# Reshaping a minibinder against a bacterial peptidyl-prolyl cis-trans isomerase

The starting design was a helical minibinder of 66 residues, set against a bacterial peptidyl-prolyl cis-trans isomerase.

Target sequence: MVIIEMENGGVMKAELYPETAPKTVENFIKLVKEGFYDGLIFHRVIPGFMIQGGCPEGTGMGGPGYSIFGEFEQNGFPNPVKHTRGVLSMARAMDPDSAGSQFFIMHEAAPHLDGSYAAFGKVVEGMEVVDQIASQPTDRNDRPKEEQKIRRITIE

Starting design: SEEELEEEAEEMAERVFEQAVEDDDFLSAGHYLFKLAEESGSKRSILAFEIFMRLRREAEEEMKKQ

Computed backbone of the complex, before any changes:
């Protein structure tokens, strides 16, 4: 179980699926314990789709300096989790094995992602915080005009 | 005609795919075509989405061979 505290006081709780996406969950927990996500933002939000964060530079181009194996079906790894409302999944480039630190949380179901991204958890409390972030005014690059900053992520 | 519809869908899918490669942003590209197909329900938009997903799978398979 992880707790995502927003700088403005919003709190989200998510359960993780280590039996489904073991390397993904291991990496996420490692970064959480190092404080990697503390002070980072949701730099990209698309209402009706997802909110994305975890880039150390806040640009969408950064990561932790390494990448992990893509734990999803189209990459030869069974992962039956569907991208339904609240699911956590790893952002990546075209390379299936390019995920690092960036993740997204589903605002609404997006079945076209199923089997193409490593879903690794789901929000179990605080979806209204996800909704609030997703509804923020954005610029032309889907970046919130008011920073949506993570105060810290902790493990419960 | 059926042929014209298929050509239009393929051209659309290829344009969106090429832009996604340039921007390194397949999440938005896939979402755009998915919503277009869902909202319009047109044969062209559904086919464009399907072609895009095939192009993506083929490109990913090629990267794994390298």

On the binder's second helix, Leu27 sat in a hydrophobic pocket formed by the target's Phe49, Phe104, Leu113 and Tyr117. Nearby, binder Asp25 and Ser28 made polar contacts with target Arg44. The third helix ran past the target's His112 and along its loop from Arg92 to Pro96.

The structures and binding effects described here are plausible, but they were computed rather than measured. Each mutant was made from the best design so far, called the working design, and compared with it.

## 1. F34Y+M63A

Predicted affinity held about level. On the second helix, Tyr34 lay against target Pro111 and His112 as phenylalanine had. On the third, Ala63 kept methionine's contact with target Asp95 but lost Met94, which binder Glu60 now touched, perhaps in compensation. The starting design remained the working design.

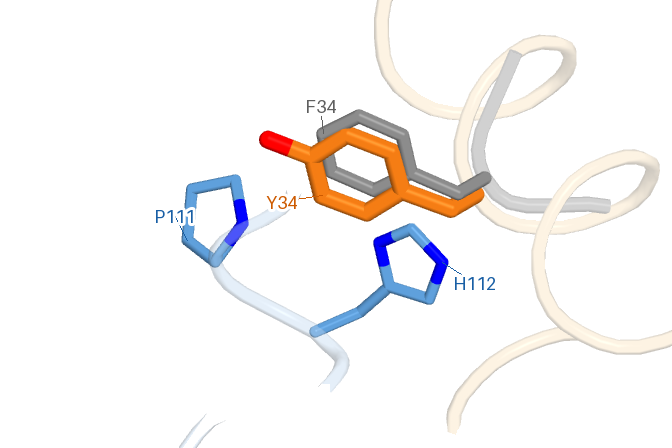
F34Y beside target Pro111 and His112, with the old side chain gray, the new one orange and target residues blue. The close-ups each come from a single predicted structure, whose polar contacts are dashed; the text follows the consensus of the predictions, so the two can differ.

## 2. F34Y+R56F+E60S

This mutant came out far ahead in the prediction and became the working design. On the third helix, Arg56 had hydrogen-bonded to target Tyr117 but held its positive charge close to target Arg92. Phe56 rested against both, probably replacing repulsion with favorable aromatic packing.

Glu60 had formed a salt bridge with target Arg92 and touched Pro96, whereas Ser60 hydrogen-bonded to the backbone of target Met94. Binder Val21 also met that methionine. Position 34 kept its partners, suggesting that the gain arose around 56 and 60, though neither replacement was tested alone.

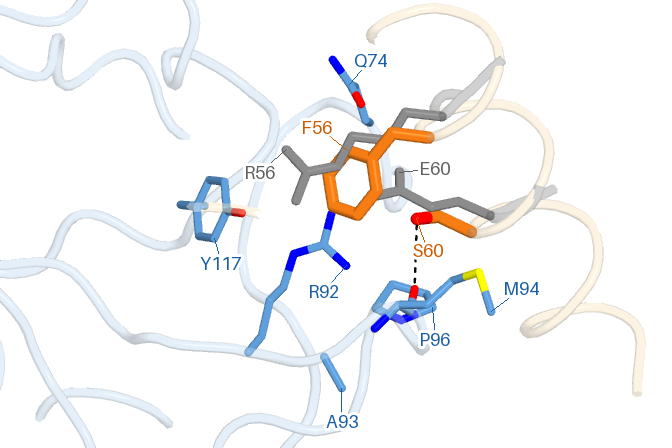
R56F+E60S with target Arg92, Met94, Pro96 and Tyr117.

## 3. F26Y+S28G

The prediction was essentially unchanged, and neither replacement was kept. On the second helix, Tyr26 preserved the ring's contacts with target Ala93 and Met94. Gly28 gave up serine's hydrogen bond to target Arg44, and binder Val21 lost its contact with Met94. That hydrogen bond therefore appeared dispensable, at least in this pairing.

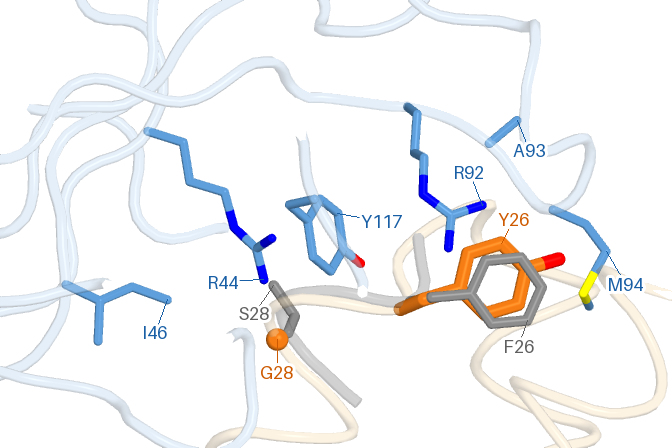
F26Y+S28G with target Arg44, Ala93 and Met94.

## 4. F17D+D24E

Predicted affinity fell, so the working design stood. In the binder's loop, Asp24 had grazed target Ala93 and Met94, while Glu24 only brushed target Met61. Neither residue at position 17 touched the target steadily, but nearby binder Val21 lost its contact with Met94. Exchanging a hydrophobic ring for a charge may have unsettled the first helix, though the contacts explain little.

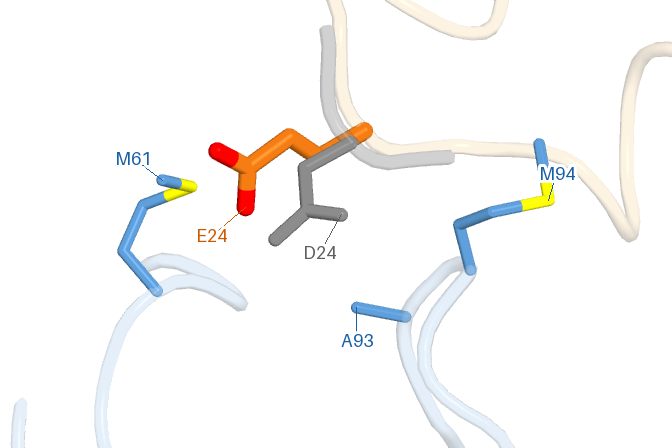
D24E near target Met61, Ala93 and Met94.

## 5. D25E+R57Y

The mutant came out about even in the prediction and was set aside. The longer Glu25 retained the loop's salt bridge to target Arg44, and Tyr57 on the third helix leaned on target Gln74 as arginine had. Binder Lys64 lost a salt bridge to target Asp97 without an evident net cost.

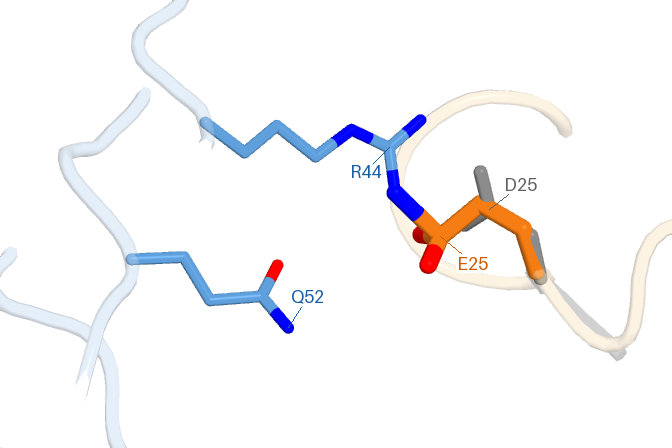
D25E beside target Arg44 and Gln52.

## 6. H31Y+A59G

Predicted affinity rose, and both replacements were carried forward. On the second helix, His31 had contacted target Phe49. Tyr31 kept that contact, reached target Ile46 and hydrogen-bonded to the backbone of Gly48. A longer ring with a polar tip plausibly suited this mix of hydrophobic side chains and accessible backbone.

On the third helix, Gly59 surrendered most of alanine's contact with target Met94. Meanwhile, binder Phe17 replaced Val21 against that methionine, and Ser60 gained a hydrogen bond to target Arg92. Either replacement could have contributed.

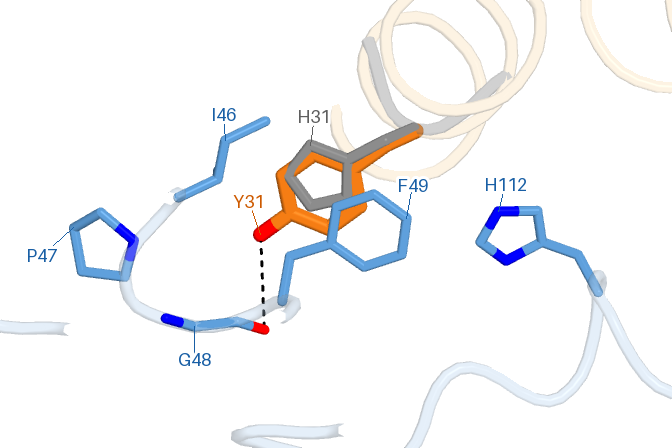
H31Y with target Ile46, Gly48 and Phe49.

## 7. V21T+M63Y

This pair came out behind in the prediction and was dropped. On the first helix, Thr21 lost valine's faint contact with target Met94, while Tyr63 touched target Met94 and Asp95 as methionine had. Binder Ser60 gained target Pro96, but binder Phe26 lost Ala93. These small shifts offered no clear cause.

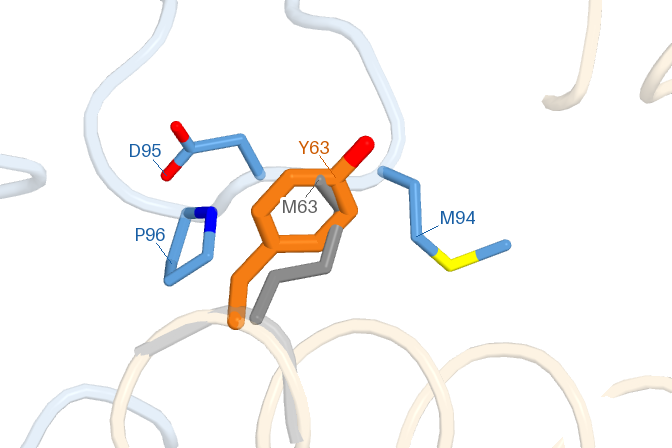
M63Y beside target Met94, Asp95 and Pro96.

## 8. S28K+F49Y+G59A

Predicted affinity fell, leaving the working design in place. Lys28 formed a salt bridge with target Asp142 and lay against Ile46 and Arg44, trading serine's hydrogen bond for possible charge repulsion. Binder Tyr49 still touched target His112, and Ala59 regained target Met94.

Elsewhere, the binder's Tyr31 lost its hydrogen bond, and its Phe17 and Phe26 parted from target Met94 and Ala93, respectively. The new salt bridge apparently could not offset the combined disruption.

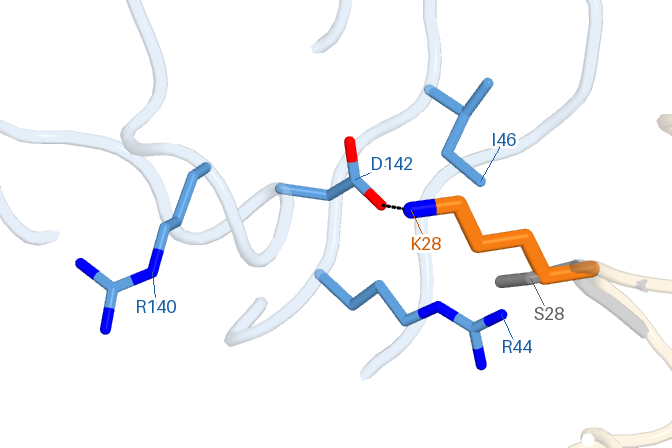
S28K with target Arg44, Ile46, Arg140 and Asp142.

## 9. E10R+F49L

The prediction put this mutant ahead, making it the working design. On the third helix, Leu49 kept phenylalanine's contact with target His112, while binder Tyr31 and Ser60 settled against target Gly48 and Pro96, respectively. A smaller hydrophobic side chain may have allowed closer seating. Position 10, on the first helix, had no lasting target contact before or after, but its charge reversal could also have mattered.

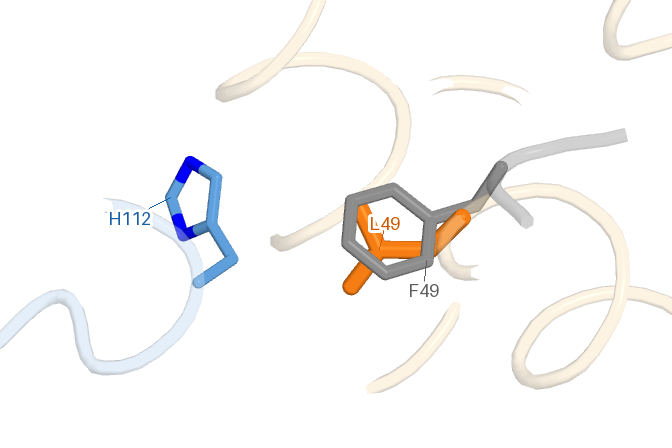
F49L beside target His112.

## 10. F26Y+L27N

Predicted affinity fell, and the pair was discarded. Asn27 hydrogen-bonded to target Arg44 and made backbone hydrogen bonds with His112 and Tyr117, but lost leucine's contacts with target Phe104 and Leu113. Binder Tyr31 and Leu49 also parted from target Ile46 and His112, respectively.

Tyr26 kept target Met94 and added Ala93. Since F26Y had been tolerated in mutant 3, the likelier cost was a polar amide in the hydrophobic pocket.

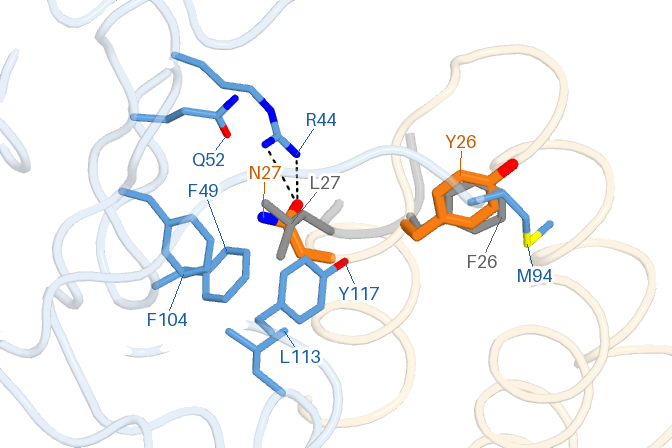
F26Y+L27N with target Arg44, Phe49, Met94, Phe104, Leu113 and Tyr117.

## 11. F26V+R57D

The mutant finished behind the working design in the prediction and was not kept. Val26 only skimmed target Met94 and Tyr117, where phenylalanine had rested against the methionine. Asp57 stayed against target Gln74 and added hydrogen bonds with it and Ser116. The lost ring may have outweighed these polar gains.

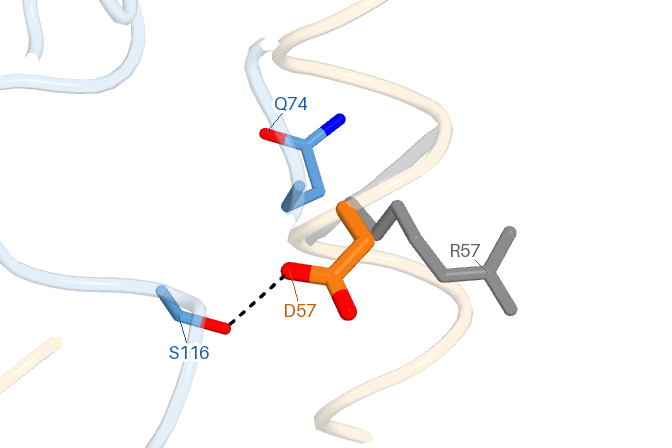
R57D beside target Gln74 and Ser116.

## 12. F26M+F56I

With these replacements, predicted affinity fell, and neither was retained. Met26 reached beyond target Met94 to Arg92 and Ala93. Ile56, however, scarcely reached target Arg92 and Met94 and missed Tyr117, all of which Phe56 had contacted. Binder Tyr31 and Ser60 also lost their hydrogen bonds to target Gly48 and Arg92. A short, branched side chain probably could not span the ring's site.

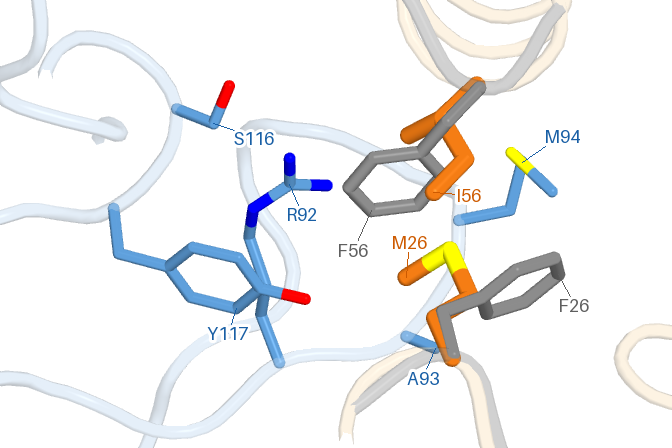
F26M+F56I with target Arg92, Ala93, Met94 and Tyr117.

## 13. D25A+F56L

This combination came out behind in the prediction and went no further. Ala25 could not keep the salt bridge to target Arg44, and binder Ser28 lost its hydrogen bond there too. Leu56 held target Met94 but not Arg92 or Tyr117. The missing charge and the missing ring were both plausible causes.

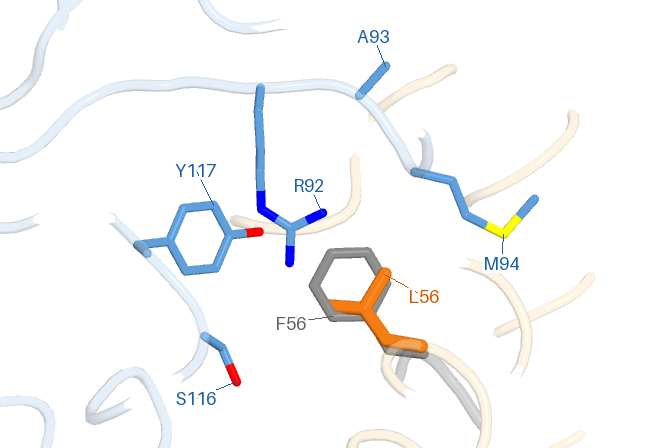
F56L among target Arg92, Met94 and Tyr117.

## 14. L49N+M53Y

Predicted affinity fell sharply, and the working design stood. On the third helix, Asn49 lost leucine's contact with target His112, while Tyr53 touched that histidine as methionine had. Binder Tyr31 came away from target Gly48, and Tyr34 from target Pro111. Added polarity at 49 and bulk at 53 may together have disturbed the neighboring second helix.

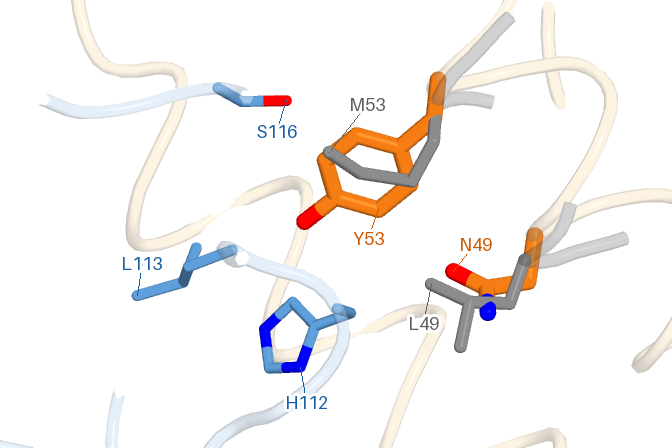
L49N+M53Y near target His112, Leu113 and Ser116.

## 15. L27H+G30Q

The prediction placed this mutant far behind, and it was discarded. His27 stayed in the target's pocket, touching Met50 and hydrogen-bonding to Gln52, but lost Leu113. On the second helix, Gln30 hydrogen-bonded to target Tyr117, whereas glycine had merely grazed His112. Binder Leu49 and Met53 both lost that histidine. Pocket polarity and crowding at position 30 probably cost more than the new bonds returned.

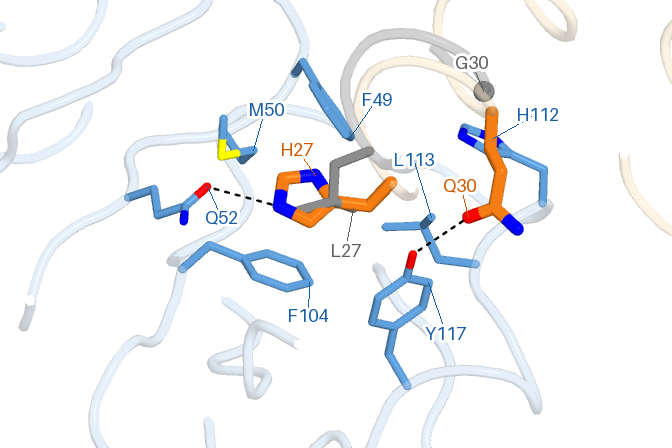
L27H+G30Q with target Phe49, Gln52, His112, Leu113 and Tyr117.

## 16. F17Y+F26Y+F56Y

Predicted affinity fell, so these tyrosines were not adopted. Tyr17 and Tyr26 stayed against target Met94. Tyr56 kept phenylalanine's partners and added hydrogen bonds to target Arg92, Tyr117 and the Ala93 backbone. The contacts alone did not explain the decline, although stripping water from the added hydroxyls may have been costly.

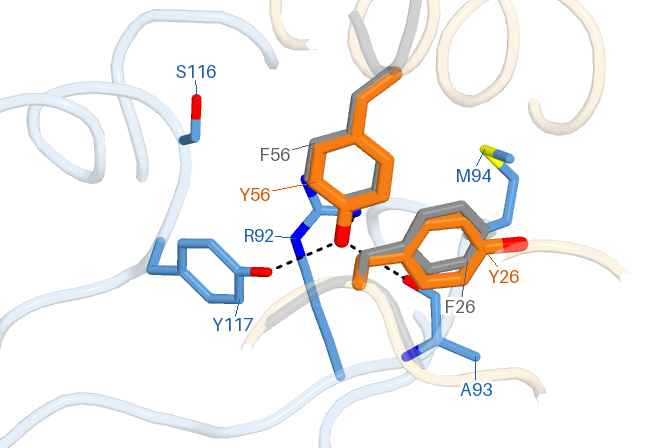
F26Y+F56Y with target Arg92, Ala93, Met94 and Tyr117.

## What this target wants from a binder

The best design was mutant 9, which came out far ahead of the start in the prediction, with a confidently modelled interface. It carried E10R+H31Y+F34Y+F49L+R56F+A59G+E60S.

Final design: SEEELEEEAREMAERVFEQAVEDDDFLSAGYYLYKLAEESGSKRSILALEIFMRLFREGSEEMKKQ

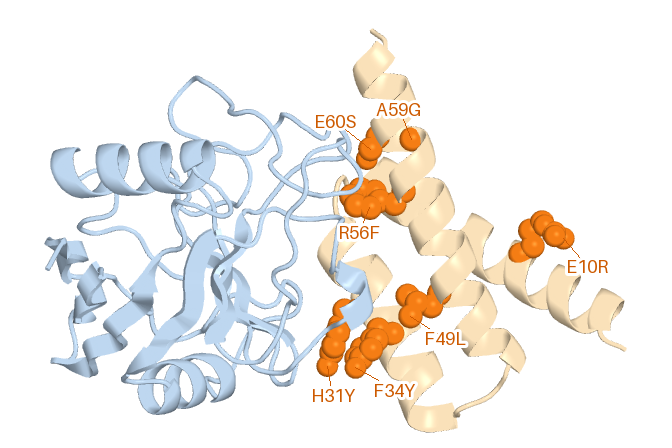
The final complex, with the target pale blue, the binder pale orange and side chains that differ from the start as orange spheres.

The predictions favored a hydrophobic center: binder Leu27 in the target's pocket, Leu49 and Met53 against target His112, and Phe17 and Phe26 against target Met94. At binder position 56, they favored phenylalanine spanning target Arg92, Met94 and Tyr117. Around this center, they favored an acidic residue at 25 facing target Arg44, Tyr31 reaching the backbone of target Gly48, and small residues at 59 and 60 beside the target's Met94 loop. Position 34 appeared to accept phenylalanine or tyrosine.

The predictions disfavored mutants with polar residues at binder positions 27 or 49, positive charges beside the target's arginines, or aliphatic replacements for Phe26 and Phe56. Because replacements came in groups, these preferences remain inferences. Their most consistent theme was that extra hydrogen bonds did not raise predicted affinity when central hydrophobic contacts were lost.